Changing a minibinder against a DUF59 domain-containing protein

The target is a DUF59 domain-containing protein from an Anaerolineae bacterium.

Target sequence: MSDKTLNTVTWEIHETHPELVDTMREELSKVVDPEIGMNVLQLGLIRQVSIEDDKTKVYMILTTPFCPYAPAMIEATKNAAQKAVTQPALVELGMEAWDFSMMEDPSALDWGMYS

Starting binder sequence: SPSPEEIEALFRLSRAIKALLRAAKEGRRLSEEEKDYYRREARDIAGKIGEEYAPYIRLMRELLDRQ

Structure prediction before any mutation:
């Protein structure tokens, strides 16, 4: 058995605040897209996390260009980041087109295709 | 600047992509009737949205082809 290599996004805090990464990931993993049933980390939606002085910035994208749940997911992402670092956070919405290859484990969508 | 028709097509696109993602996550194979439906949906939507959204049409088709 070998460890599976995940397609995880490297954030600025991996270098600047490595001690906060695990807690940040724990809190962000609680934010779920209810239409898909996967969290924002599994989907690879959190493209950057940075901390400047006492403010956390989260750069987030969406799976589709017109998502009715976007406001709720953005608010939940903000609240998760604030909880993880115990300081104010803001979420900036990006314009990049999402692709399933951005998922942490793209094979989660392939479970039966080859067998 | 997007027309009501384009806005409606973008709604349809979003719903289709999420349905296909959900089916894949749940391990549910689409029936041939469902596949035909989504093939027609992709063609109709593509004719109604701007080229800046082409990556999402490609995503929809790719998800469908993996079924």
């Amino acid at each position: 058995m070998s460890d599976k290599t995940l397609n995880t996004v490297t954030w600025e805090i991996h270098e600047t605040h490595p001690e906060l990464v695990d807690t940040m990931r724990e809190e962000l993993s609680k934010v779920v897209d209810p239409e898909i049933g996967m969290n924002v980390l599994q989907l690879g939606l959190i493209r950057q996390v940075s901390i400047e002085d006492d403010k956390t910035k989260v750069y987030m994208i969406l799976t589709t260009p017109f998502c009715p749940y976007a406001p709720a997911m953005i608010e939940a992402t903000k609240n998760a980041a604030q909880k993880a670092v115990t300081q104010p956070a803001l979420v900036e919405l990006g314009m990049e087109a999402w692709d399933f290859s951005m998922m942490e484990d793209p094979s989660a969508l392939d479970w039966g295709m080859y067998s | 600047s997007p027309s009501p028709e384009e806005i409606e097509a973008l709604f349809r696109l979003s719903r289709a992509i999420k349905a296909l993602l959900r089916a894949a996550k749940e391990g549910r194979r689409l029936s041939e009737e469902e596949k035909d439906y989504y093939r027609r949906e992709a063609r109709d939507i593509a004719g109604k949205i701007g080229e800046e959204y082409a990556p999402y049409i490609r995503l929809m088709r790719e998800l469908l082809d993996r079924q």

All structures here are computed, and the effect of each change is judged from the modelled interface, not measured.

The first mutant combines S14V and R29V. S14, in the binder's first helix, hydrogen bonds to target T64 and the backbone of F66, while R29, in a loop, has no stable contact. Predicted binding is sharply reduced, and the model cannot place the binder reliably. Valine's inability to make serine's hydrogen bonds is a plausible cause, though the two changes are not separated. The starting design remains the current lead.

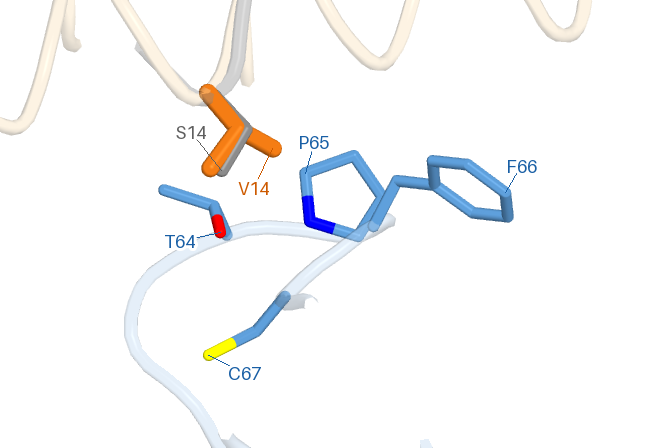
S14V laid onto the starting design's pose near target T64 and F66, with the old side chain gray, the new one orange and target residues blue. Dashes in these pictures mark polar contacts in a single prediction; the text follows the consensus of the predictions, so the two can differ.

L63W enlarges a leucine in the binder's third helix that rests against target F100. The mutant comes out behind in the prediction and is dropped. The tryptophan reaches target W98, F100 and W111, and binder A24 gains a backbone hydrogen bond to target D110. These added contacts do not explain the loss, although so large a ring may crowd the aromatic patch.

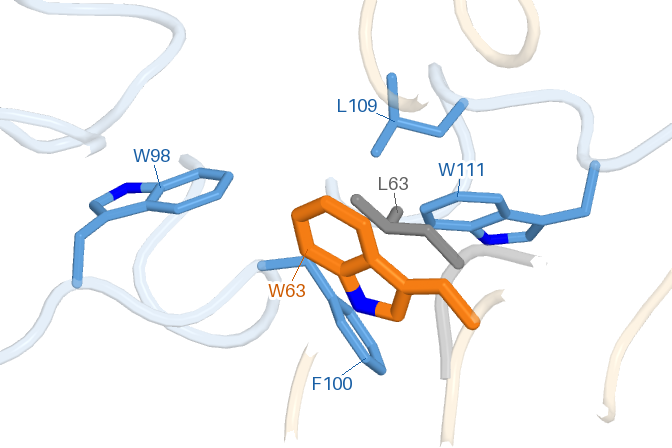
L63W with target W98, F100 and W111.

Next come F11Y and K25R, both in the first helix. F11 lies against target F66, and K25 touches target M38 and hydrogen bonds to the G37 backbone. Predicted binding is essentially unchanged, so the current lead stays. Both replacements preserve these contacts, probably because one is still aromatic and the other still long and positive.

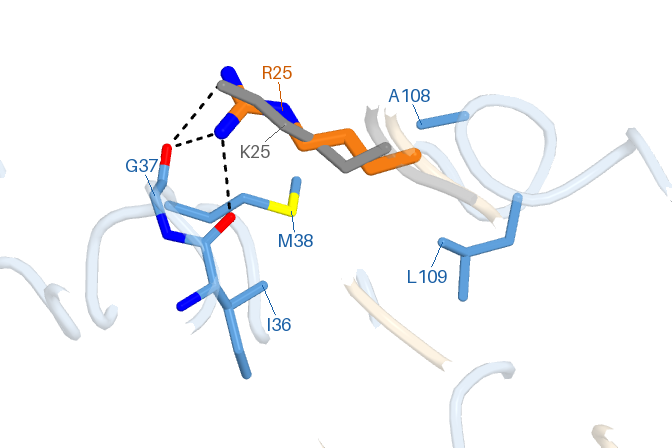
K25R with target I36, G37 and M38.

E32R changes a second-helix residue with no lasting target contact, and its partner Y56W changes a third-helix tyrosine lying against target T64, P65 and A97. The mutant outperforms in silico and becomes the current lead, carrying both changes forward. W56 contacts target P65, E96 and A97 and hydrogen bonds to the T63 backbone. Binder A24 gains a backbone hydrogen bond to target D110, and binder L63 meets target W111. Since R32 stays off the interface, the tryptophan's broad ring and NH donor are the likelier explanation, but neither change is tested alone.

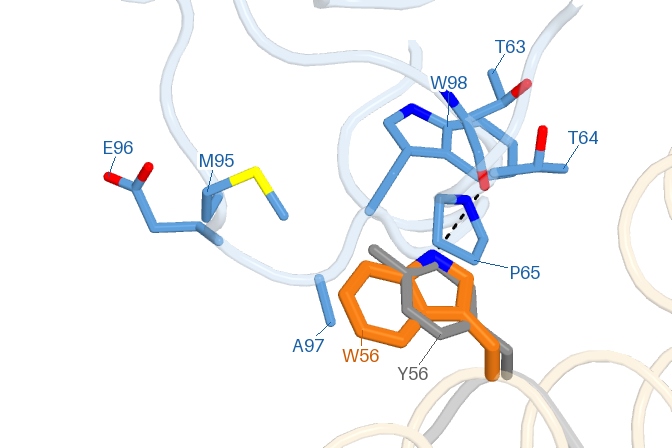
Y56W with target T63, P65, E96 and A97.

P55E replaces a third-helix proline that sits against target A97. Predicted binding is reduced, and the proline is retained. The glutamate only grazes A97, while binder W56 and S14 lose their hydrogen bonds to target T63 and T64, respectively. Proline's compact, rigid ring may help seat the neighboring tryptophan.

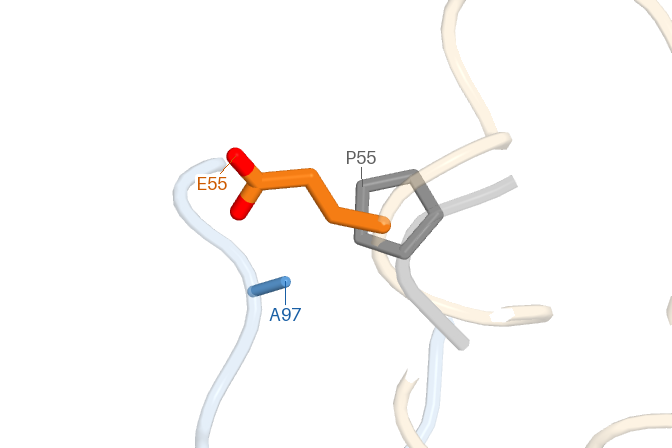
P55E with target A97.

K18H alters a first-helix lysine that forms salt bridges with target D33 and E35 and lies along I36 and T64. The mutant ties with the current lead in the prediction and is not adopted. Histidine gives up the salt bridges but hydrogen bonds to target T63 and reaches C67, while binder R22 takes up a salt bridge with E35. The gains seem to offset the losses.

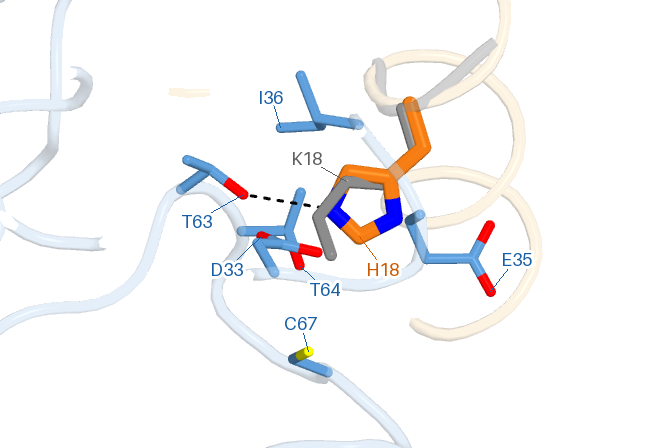
K18H with target D33, E35, T63 and C67.

L63A shortens the binder leucine that now touches target W111. Predicted binding holds steady, and the current lead keeps its leucine. The alanine contacts target F100 and W111, and binder L21 and Q67 also reach F100 and W111, respectively. A large side chain appears unnecessary here, perhaps because neighbors can cover the same surface.

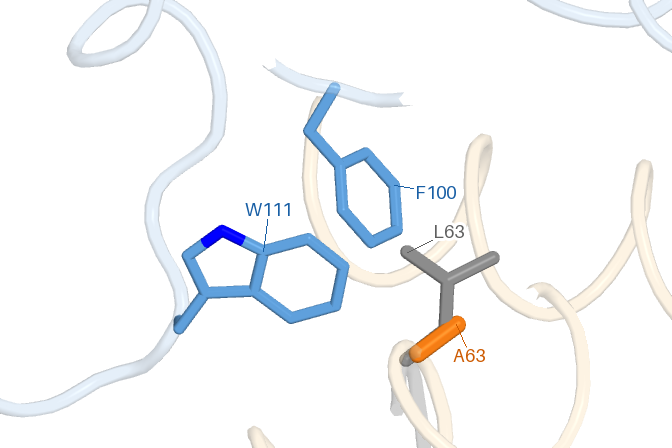
L63A with target F100 and W111.

A24I changes an alanine near the end of the first helix, which nestles against target L109 and W111 and makes a backbone-to-backbone hydrogen bond with D110. The mutant falls far behind in the prediction and is discarded. Isoleucine still touches L109 and W111, but the hydrogen bond disappears, and binder E62 sits near the like-charged target D99. The branched side chain probably holds the two backbones apart.

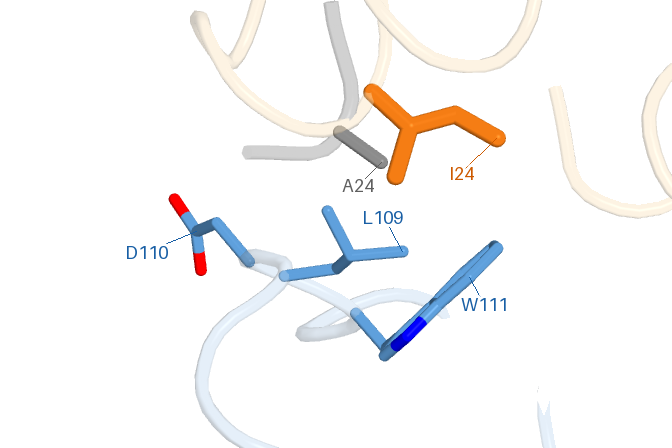
A24I with target L109, D110 and W111.

A24N changes the same alanine, together with R66M at the end of the third helix, where arginine lies against target F100 and W111. This pair underperforms in silico and is set aside. N24 keeps only the L109 contact, and M66 touches F100 and L109, so both let go of W111. The hydrogen bonds from binder residues 14, 24 and 25 to target T64, D110 and G37 also go. Crowding at position 24 would fit, but the methionine may contribute.

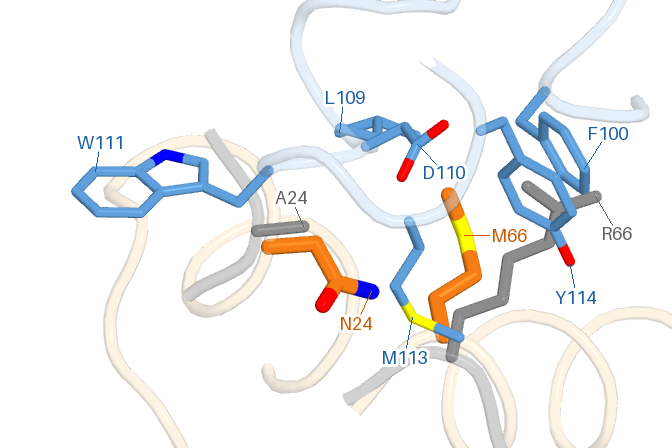
R66M and A24N with target F100, L109, D110 and W111.

K18H returns, again replacing the lysine paired with target D33 and E35, now alongside E33D at a second-helix binder position away from the interface. Predicted binding is about the same, and neither change is kept. H18 again hydrogen bonds to target T63, and binder R22 pairs with E35. The new aspartate makes no stable contact, which is likely why it adds little.

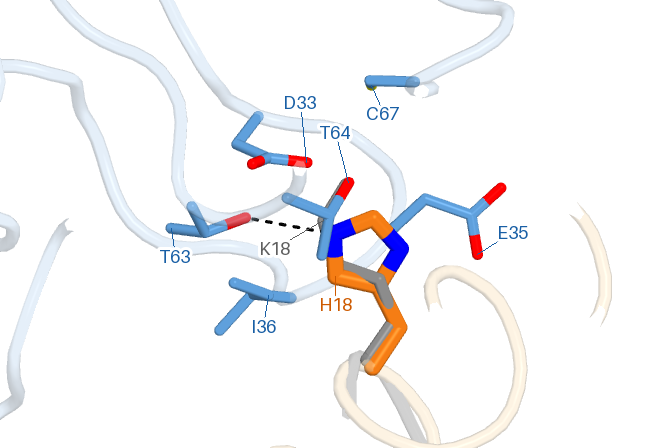
K18H with target D33, E35, I36 and T63.

A24D and R66F replace the alanine beside target L109, D110 and W111 and the arginine on target F100 and W111. The mutant underperforms badly in silico, with no trustworthy binding position, and the current lead stands. Aspartate would bring extra bulk and a negative charge close to target D110, and phenylalanine would put a rigid ring against the aromatic patch. Either could be responsible.

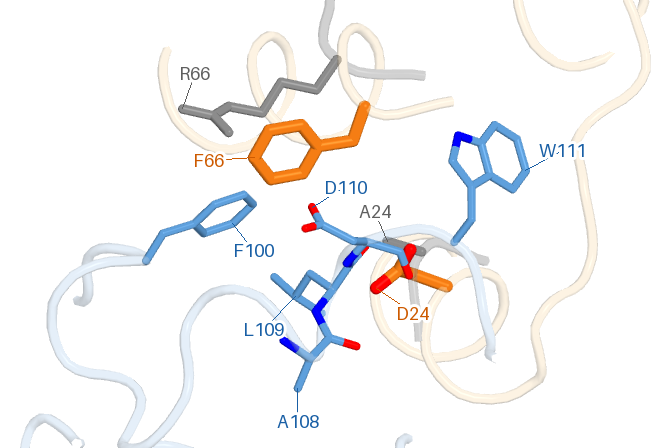
A24D and R66F with target F100, L109, D110 and W111.

The next mutant pairs K25E with Y53F. Binder K25 contacts target G37 and M38, and Y53, in the third helix, leans on target P65. Predicted binding drops steeply, no dependable complex emerges, and both changes are rejected. Glutamate cannot donate lysine's hydrogen bond to the G37 backbone, whereas the tolerated arginine could. That makes K25E the likelier cause, although the loss of tyrosine's hydroxyl is not tested separately.

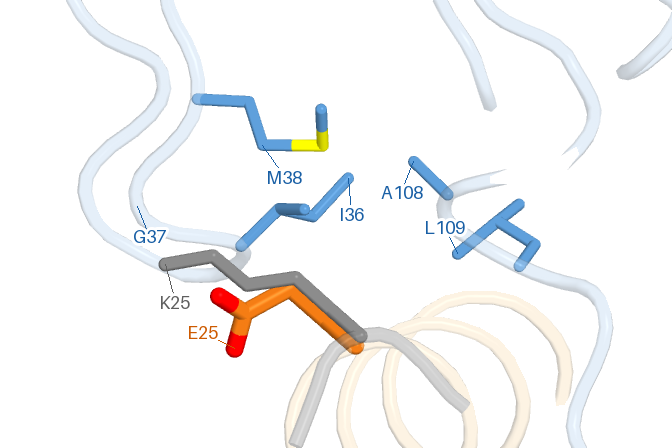
K25E with target I36, G37 and M38.

R29I changes the binder loop arginine, which in the current lead hydrogen bonds to the backbone of target G112. The mutant comes out level in the prediction, so arginine stays. Isoleucine makes no lasting contact, suggesting that this peripheral bond is dispensable. It also points toward S14V as the source of the first mutant's loss, though the background and replacement differ.

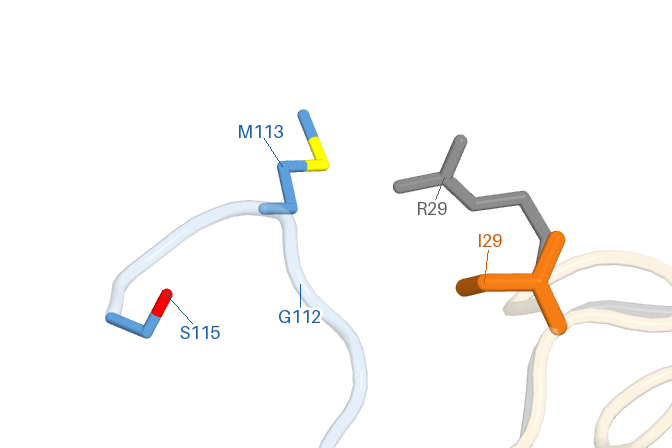
R29I with target G112, M113 and S115.

F11Y and K18H are now combined, changing the binder's ring on target F66 and its lysine beside target D33 and E35. Predicted binding hardly moves, and the current lead is retained. Y11 stays on F66, H18 bonds to target T63, and binder R22 again forms a salt bridge with E35. Each change seems to replace about as much as it removes.

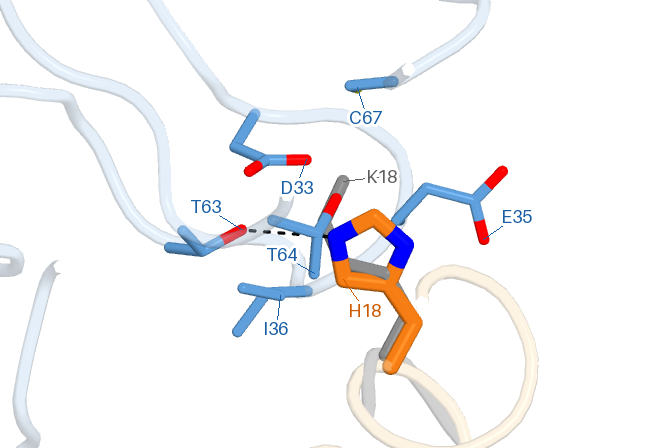
K18H with target D33, E35, T63 and T64.

G27L and W56K are tried together. G27, in a binder loop, only brushes target D110, G112 and Y114, while W56 contacts target P65, E96 and A97 and bonds to the T63 backbone. The mutant lands far behind in the prediction, without a reliable docking position, and is discarded. Lysine lacks the flat surface that both tyrosine and tryptophan offer here, and leucine may strain a turn that relies on glycine's flexibility. The two effects cannot be separated.

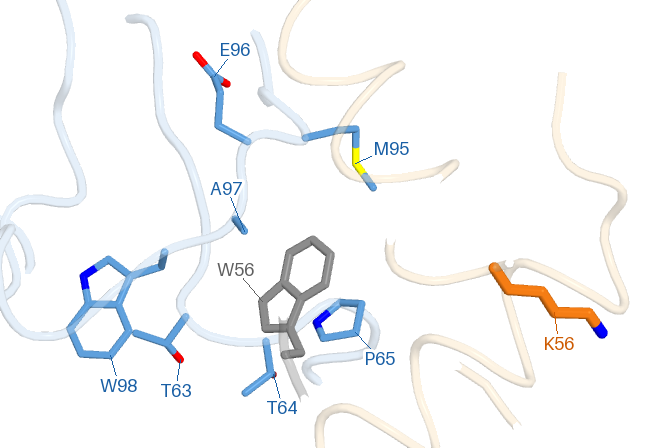
W56K laid onto the earlier design's pose, with target T63, P65, E96 and A97.

S14H revisits the binder serine that hydrogen bonds to target T64 and the F66 backbone. Predicted binding is improved, and this mutant becomes the current lead. Histidine gives up the F66 bond but hydrogen bonds to both target E35 and T64, and its ring reaches C67 and P68. Binder K18 and K25 gain hydrogen bonds to target T63 and the I36 backbone, respectively. Histidine probably fills more of this site while supplying the polar atoms that valine lacks.

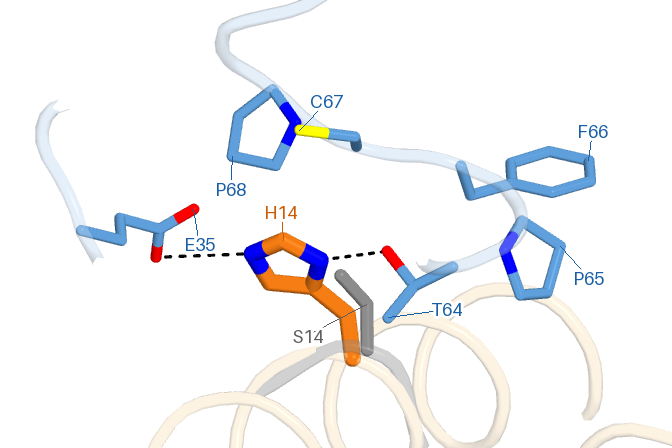
S14H with target E35, T64, C67 and P68.

R22A and L63T follow. R22, in the first helix, lies against target E35 and hydrogen bonds to its backbone, and binder L63 touches target F100 and W111. The mutant comes out behind in the prediction and is not kept. A22 scarcely reaches E35, and T63 of the binder retains only W111. Since alanine was tolerated at position 63, losing the arginine is a reasonable suspect, but polar threonine may also suit the aromatic patch poorly.

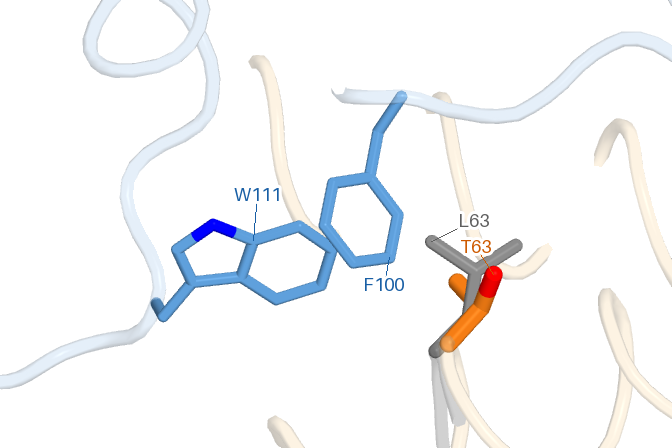
L63T with target F100 and W111.

A24V changes the binder alanine that touches target L109 and W111 and bonds to the D110 backbone. Predicted binding is reduced, so the alanine stays. Valine keeps the nonpolar contacts but loses the D110 bond, and binder K25 loses its bond to target G37. As with isoleucine, the extra bulk probably prevents a close approach.

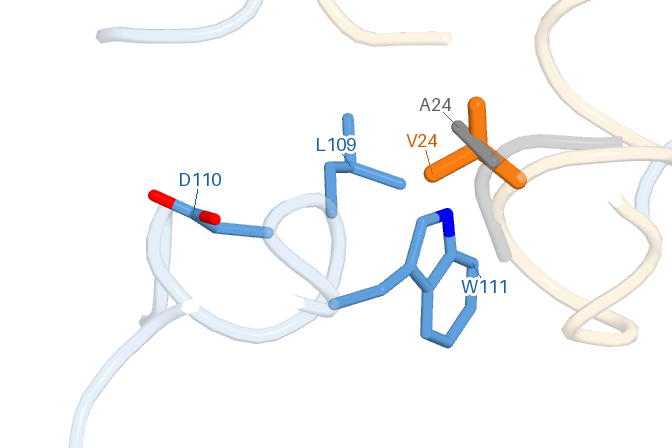
A24V with target L109, D110 and W111.

The best design overall carries S14H, E32R and Y56W. It comes out far ahead of the starting design in the prediction, with a confidently modelled interface.

Final binder sequence: SPSPEEIEALFRLHRAIKALLRAAKEGRRLSREEKDYYRREARDIAGKIGEEYAPWIRLMRELLDRQ

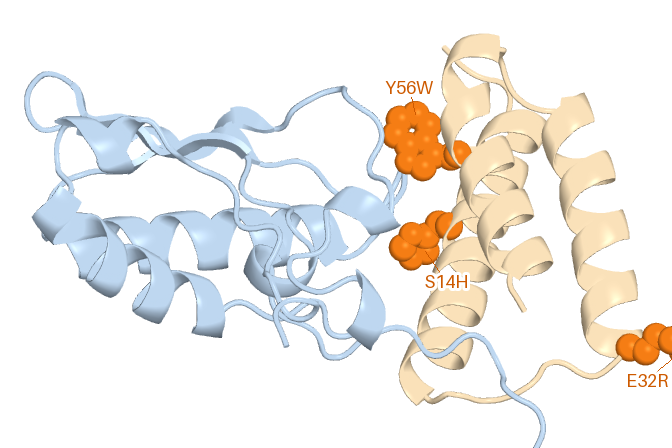
The final complex, with the target pale blue, the binder pale orange and side chains that differ from the start as orange spheres.

Against this target, the predictions favor rings that can also hydrogen bond at two binder positions: histidine at 14, between target E35, T64 and P68, and probably tryptophan at 56, beside target T63, P65 and A97, with proline next to it at 55. They also favor alanine at 24, small enough to let the backbone meet target D110. Along target D33 to M38, long positive donors fit well: lysine or arginine at binder position 25, probably arginine at 22, and lysine at 18, where histidine does about as well.

Nonpolar contacts complete the modelled interface. Binder position 11 accepts phenylalanine or tyrosine against target F66, and position 63 accepts leucine or alanine against target F100 and W111. Binder L10, I17, L21 and L59 also make contact but were never varied, while position 29 appears to matter little.

The predictions argue against anything larger than alanine at binder position 24, glutamate at 55 and tryptophan at 63. With less certainty, because each came with another change, they also disfavor valine at 14, glutamate at 25 and lysine at 56.